# Nanobody design against the ribosomal processing protease Prp

A binder at this site has to cover greasy side chains that lie close to charged ones, on a surface made of helix, strand and loop. Burying the hydrocarbon is generally favorable, while burying a charge or a backbone amide without a partner is costly. The target is the ribosomal processing cysteine protease Prp from Sediminispirochaeta, and the binder is a 112-residue nanobody (VHH).

Target sequence: MVTVVVSLDEAGIVREMTAEGHALGFAKGENPVCAAVTVLVRTYLRWIEIGGIESVEGEAPKSGVLYASVGKPCRERESLFQGASQFLLTGLSDLHETFPRQCSLRVKRFKE

Starting nanobody: EVQLVESGGGLVQAGGSLRLSCVASGISLSSNYMAWYRQPPGNERDWVATIFRKLTDEADSVKGRFTVSRDNAKNTLYLQMNSLEPEDTATYYCWDSTNKIWGQGTLVTVSS

Backbone model:
């Protein structure tokens, strides 16, 4: 099971993410759920970095673990980050609903 | 016109239960990032609970006692409040983060 936890602030902006675990019966690199989660999360993080905002903090060295934190955007970029956060959550939620035994998703309130 | 209307507040004795409703008009709640907030007399609004699709989180002070849920067919957000305490006395507000809309509030008074 891949477990994904996403922490959102009061504006619905993603501020913290963790993804860890392995799907049963798959070798590393053969897990389509892990690949989909990885693509969604890394694409989101790269996209916001192109915008000149917060880098990913601390990437765990071992396989099947990802951690990222995202700083609060300035007021002018808030709507952009809200849209990007909803896009990411929609994708992760669809994976959780489609593959419930392979992907667990939790949403939490981010605490400052 | 988009509106959120809370109902279900009232006077209840400590240890009792209430269910608050937030009915939306002019929008669908099914995919929105929604929350309940409360404002105790003379204090600021505090976050109570959050819901995205079927995923929920609750503030530590209410965790295990309050449950947030959504009925898409009725376009309604609920807050089930159990084991109420005098400290839960507040005006409770429904918040739609996606559209940035507050409801008018419903008063909950918990007597000892």
């Amino acid at each position: 099971m891949v477990t994904v936890v996403v922490s959102l602030d009061e504006a619905g902006i993603v501020r913290e993410m963790t993804a860890e675990g392995h799907a049963l019966g798959f070798a590393k690199g053969e897990n389509p759920v892990c690949a989909a989660v990885t693509v969604l999360v890394r694409t989101y993080l790269r996209w916001i970095e192109i915008g000149g905002i917060e880098s990913v903090e601390g990437e765990a060295p071992k396989s099947g673990v990802l951690y990222a934190s995202v700083g609060k955007p300035c007021r002018e970029r808030e709507s952009l980050f809200q849209g990007a956060s909803q896009f990411l959550l929609t994708g992760l939620s669809d994976l959780h609903e489609t593959f419930p035994r392979q992907c667990s998703l939790r949403v939490k309130r981010f605490k400052e | 016109e988009v509106q959120l209307v809370e109902s279900g507040g009232g006077l209840v004795q400590a240890g009792g239960s209430l269910r608050l409703s937030c009915v939306a008009s002019g929008i669908s709640l099914s995919s929105n990032y929604m929350a309940w907030y409360r404002q105790p007399p003379g204090n600021e609004r505090d976050w109570v609970a959050t819901i995205f699709r079927k995923l929920t989180d609750e503030a530590d002070s209410v965790k295990g006692r309050f449950t947030v849920s959504r009925d898409n067919a009725k376009n309604t957000l609920y807050l089930q409040m159990n084991s109420l305490e005098p400290e839960d006395t507040a005006t409770y507000y429904c918040w739609d983060s996606t559209n940035k809309i507050w409801g008018q509030g419903t008063l909950v008074t918990v007597s000892s």

All structures and outcomes here are computed predictions, and binding has not been measured. Numbering is sequential along each chain, with no antibody scheme applied. Every edit is in the binder, and each variant is made from and compared with the parent, the best design up to that point.

## 1. F52W

With F52W in CDR2, the variant ranks higher than the starting design and becomes the parent. Phe52 packs against the target's helical Leu89, and Trp52 keeps that contact while extending to Thr90 and Ser93. The larger ring probably covers more of the helix face. The gain comes despite the loss of a salt bridge between binder Arg53 and target Glu97.

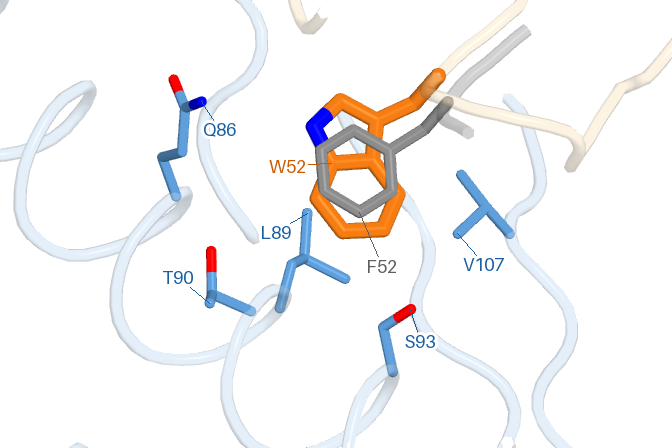
F52W near target Leu89, Thr90 and Ser93, with the old side chain in gray, the new one in orange and target residues in blue. Only one of the repeated predictions is pictured each time, with dashes for its possible hydrogen bonds; the text goes by what most predictions agree on, which may be fewer bonds.

## 2. R53G and D57S

Together, R53G and D57S in CDR2 are predicted to be severely damaging. In the parent, Arg53 hydrogen bonds to target Ser93 and forms a salt bridge with Asp94, while Asp57 lies against target Lys108 and hydrogen bonds to the backbone of Arg109. The variant has no reliable bound structure. Both edits remove a charge, and this pair cannot show how the damage divides between them.

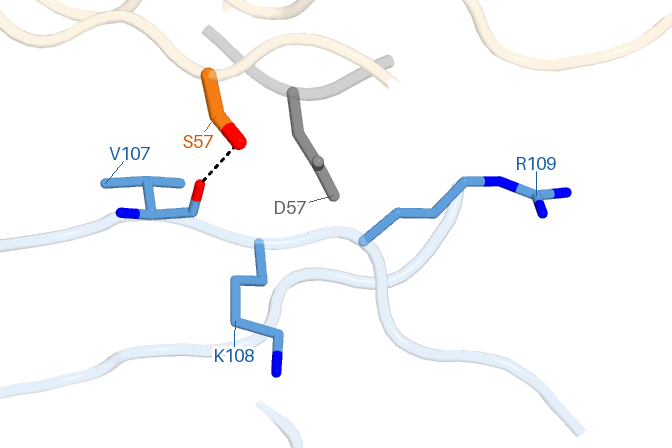
D57S beside target Val107, Lys108 and Arg109.

## 3. Y33M

The CDR1 edit Y33M ranks far lower than the parent. Tyr33 rests on the target's Leu8 and Gly12, where a strand runs into a loop. With methionine, the binder cannot be placed with confidence. A flexible chain may be a poor substitute for a flat ring with a hydroxyl at its tip.

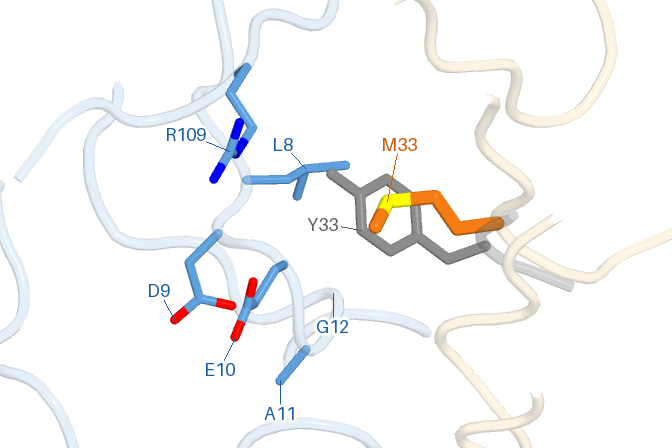
Y33M near target Leu8, Asp9 and Gly12.

## 4. D57S

On its own, D57S underperforms heavily in silico. No dependable complex emerges, so this edit would be enough to account for the result of variant 2. Serine is shorter than aspartate and neutral. It plausibly gives up both the reach to the backbone of target Arg109 and the attraction to that basic stretch of strand.

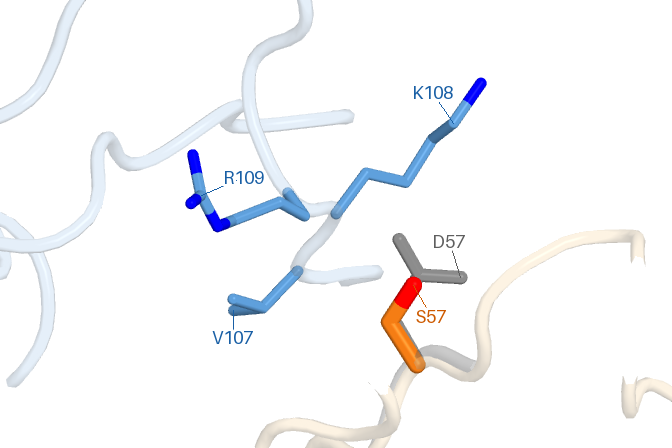
D57S laid onto the parent's pose, next to target Val107, Lys108 and Arg109.

## 5. T50A and L55D

Combining T50A and L55D in CDR2 gives a much lower rank. Thr50 has no consistent contact with the target, whereas Leu55 sits against target Leu105 and Val107. The variant's placement is too uncertain to read contacts from. Putting a carboxylate on that nonpolar patch is the likelier problem, although T50A could also disturb the binder's own structure.

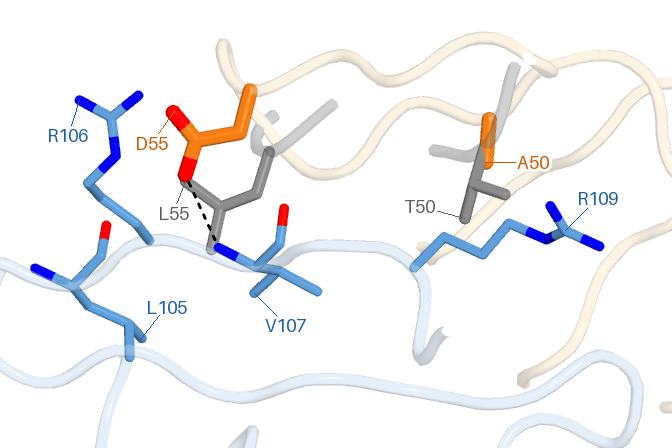
L55D and T50A, with target Leu105, Val107 and Arg109.

## 6. R53L and T56S

The CDR2 pair R53L and T56S ranks lower than the parent. Arg53's hydrogen bond to target Ser93 and salt bridge to Asp94 give way to a leucine that only brushes Ser93. Position 56 grazes target Val107 as either threonine or serine. The lost polar contacts are a reasonable explanation, but a contribution from T56S cannot be excluded.

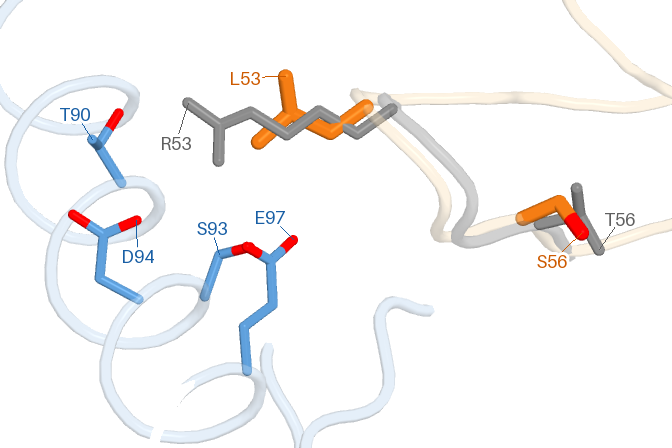
R53L and T56S, with target Thr90, Ser93, Asp94 and Glu97.

## 7. W52L

W52L is predicted to be highly damaging. The parent's Trp52 spans target Leu89, Thr90 and Ser93, and with leucine there the binding geometry becomes uncertain. Taken with the first variant, this suggests that the helix face needs a broad aromatic surface and that hydrophobicity alone is insufficient.

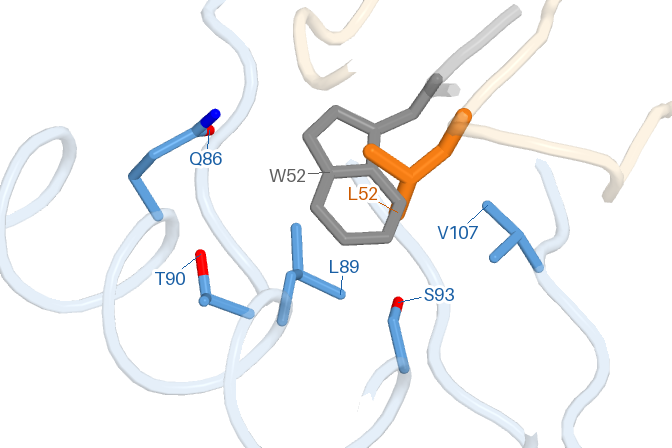
W52L facing target Leu89, Thr90 and Ser93.

## 8. S97E

In CDR3, S97E ranks far below the parent. Ser97 nestles against target Ala11 and hydrogen bonds to the backbone of Glu10 and Ala11, while its own backbone bonds to target Gln82. Glutamate yields no convincing complex. It is probably too long for this space, and it would bring negative charge toward an already acidic loop.

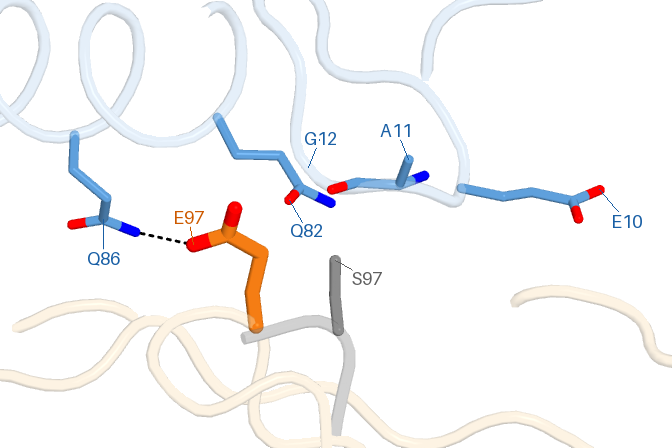
S97E near target Glu10, Ala11 and Gln82.

## 9. D57N

The variant carrying D57N underperforms by a wide margin. Asparagine is nearly the same shape as Asp57 and could in principle still accept a hydrogen bond from the backbone of target Arg109, yet the binder finds no well-defined position. This points to the negative charge as important beside target Lys108 and Arg109.

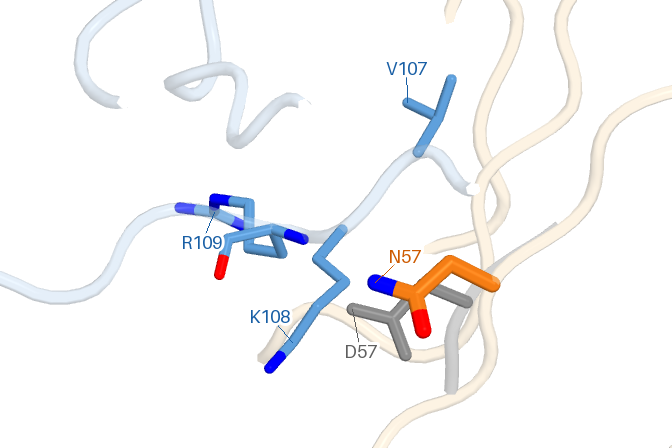
D57N alongside target Val107, Lys108 and Arg109.

## 10. T56I

T56I ranks lower than the parent. Both threonine and isoleucine make only glancing contact with target Val107, so the contacts do not explain the drop.

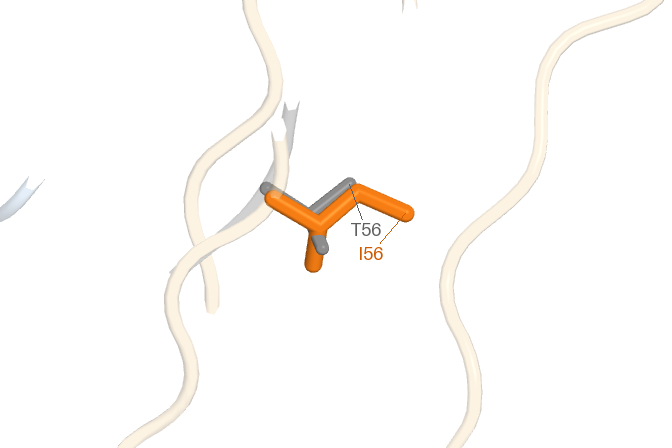
T56I, with no target residue close enough to be drawn.

## 11. S97A and T98N

The CDR3 edits S97A and T98N together outperform the parent in silico, and both are carried forward. Ala97 gives up serine's hydrogen bonds to the backbone of target Glu10 and Ala11, but still packs on Ala11 and keeps the backbone bond to target Gln82. Asn98 hydrogen bonds to target Gln86, whereas Thr98 has no stable contact in the parent.

Neither edit is tested alone, so the credit belongs to the pair. Given the result with glutamate, small size seems to matter more at position 97 than a hydroxyl does.

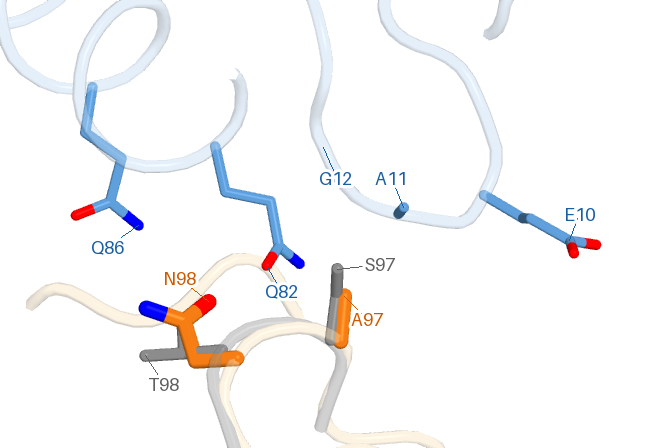
S97A and T98N, with target Glu10, Ala11, Gln82 and Gln86.

## 12. K54T

K54T in CDR2 leaves the rank essentially unchanged, and the parent is retained. Neither lysine nor threonine engages the target consistently in this comparison, which fits the neutral result.

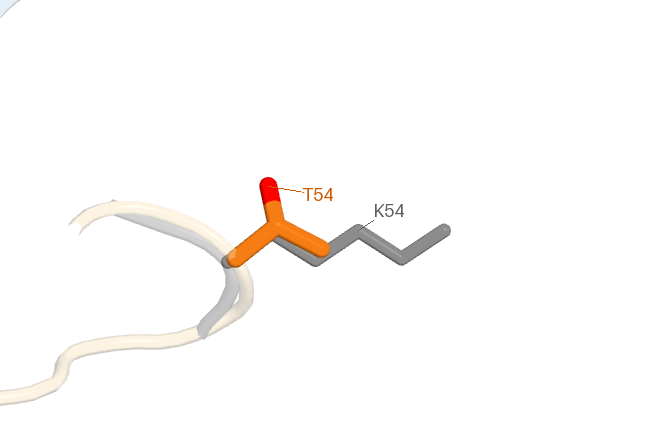
K54T, with no target residue near enough to be shown.

## 13. Y33F

With Y33F, the design underperforms in silico. In this parent, Tyr33 packs on target Leu8 and Gly12 and also hydrogen bonds to the backbone of Asp9. Phe33 keeps the packing and extends it to target Gln86 and Leu89, but loses the hydrogen bond. The added contact apparently does not repay the missing hydroxyl. Since methionine fares much worse against its own parent, both ring and hydroxyl appear to contribute.

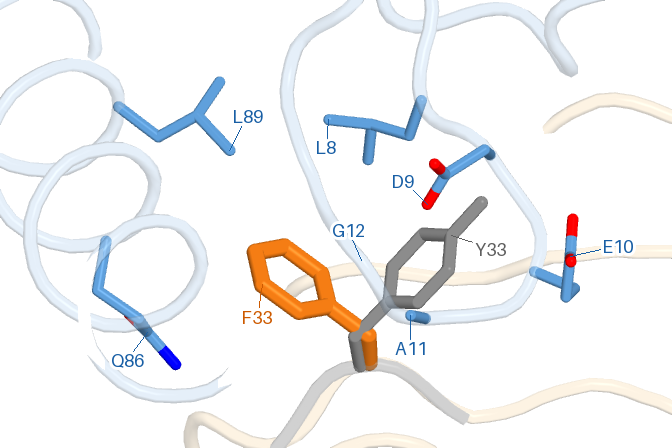
Y33F among target Leu8, Asp9, Gly12, Gln86 and Leu89.

## 14. L55Y

L55Y is predicted to be advantageous, and this variant becomes the parent. Tyr55 keeps leucine's contacts with target Leu105 and Val107, and it adds packing and hydrogen bonds with Ser93 and His96 on the helix. Binder Arg53 also gains packing against target Ser93. Tyrosine seems to suit this junction because its ring covers the nonpolar strand residues while its hydroxyl finds polar partners, a combination that neither leucine nor aspartate offers.

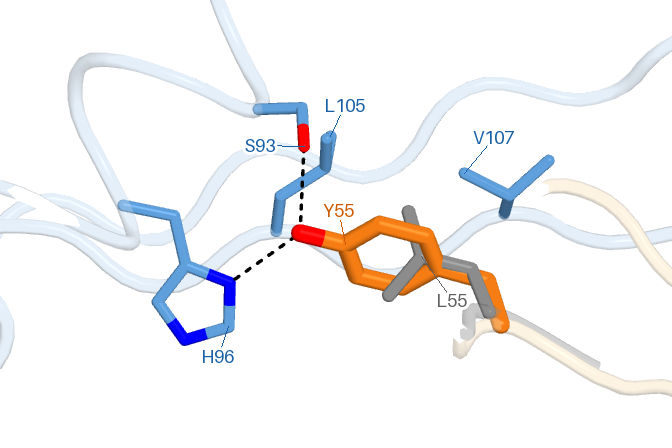
L55Y between target Ser93, His96, Leu105 and Val107.

## 15. D57A

D57A ranks much lower than the parent. Ala57 still touches target Lys108, but the hydrogen bond to the backbone of Arg109 is gone. Elsewhere, binder Tyr55 loses its hydrogen bond and packing with target Ser93, and binder Tyr33 picks up contact with target Ala11. These changes suggest that the carboxylate helps set the position of the whole binder, a role that serine and asparagine also seem unable to fill.

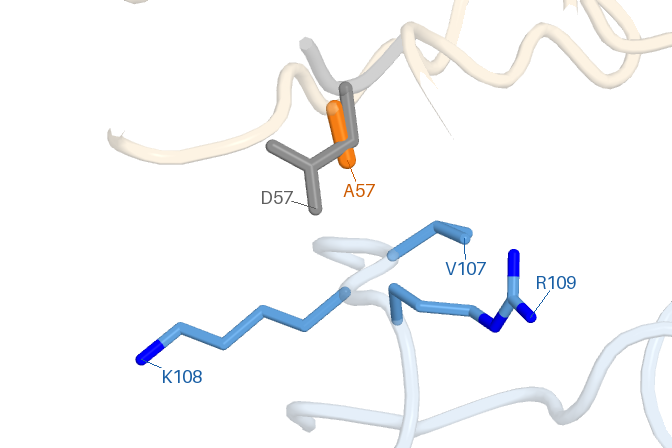
D57A next to target Val107, Lys108 and Arg109.

## 16. S28T and S30G

The CDR1 edits S28T and S30G are predicted to be tolerated, ranking about level with the parent, which stays in place. Neither position has a persistent target contact before or after, so this part of the loop probably contributes little to the interface.

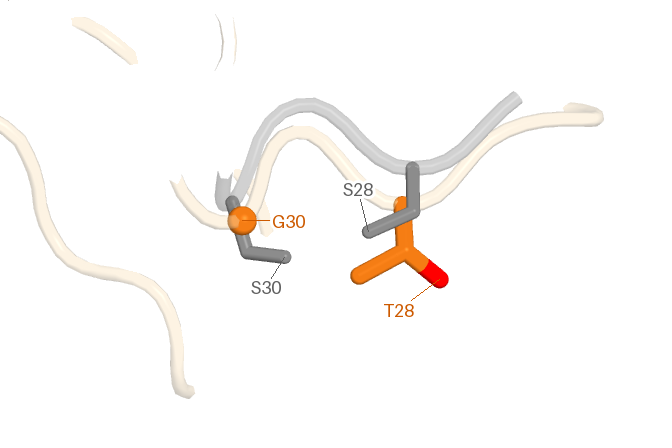
S28T and S30G, with no target residue within drawing range.

## The resulting design

The best design is variant 14, which carries F52W, L55Y, S97A and T98N. It ranks far higher than the starting nanobody, and its interface is predicted with confidence.

Final sequence: EVQLVESGGGLVQAGGSLRLSCVASGISLSSNYMAWYRQPPGNERDWVATIWRKYTDEADSVKGRFTVSRDNAKNTLYLQMNSLEPEDTATYYCWDANNKIWGQGTLVTVSS

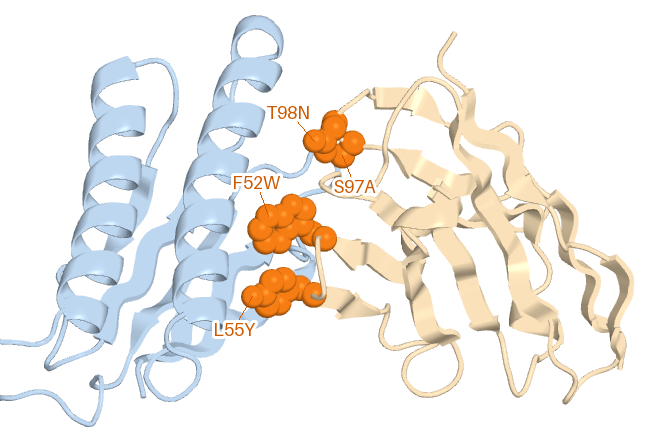
The whole final complex, with the target in pale blue, the binder in pale orange and side chains that differ from the start as orange spheres.

## What this target wants from a binder

The predictions favor an interface centered on CDR2. Tryptophan at binder position 52 covers the target helix at Leu89, Thr90 and Ser93, and tyrosine at 55 bridges that helix and the strand bearing Leu105 and Val107. Aspartate at 57 is the best-supported requirement, since every replacement tried beside target Lys108 and Arg109 ranks far lower. Arginine at 53 pairs with target Asp94, though it is never edited alone.

At the target's loop from Asp9 to Gly12, the predictions favor tyrosine at binder position 33 and a small residue at 97. Alanine at 97 does well together with Asn98, although the latter's bond to target Gln86 is not a steady feature of the final model.

In that model, binder framework residues Tyr37 and Trp47 contact target Arg109, and binder Trp95 bonds to the backbone of target Glu10. Binder Asp60 and Lys100 form salt bridges with target Lys111 and Glu78, respectively. None of these positions is tested. Binder Lys54 also pairs with target Glu97 there, but threonine is tolerated at 54 in an earlier parent, as are the paired edits at 28 and 30.

The predictions argue against replacing the binder's aromatic rings at 33 and 52 with nonaromatic chains, removing the hydroxyl at 33, neutralizing 57, or placing glutamate at 97. Isoleucine at 56 is disfavored for unclear reasons, and an acid at 55, against the target's nonpolar strand patch, is probably best avoided too.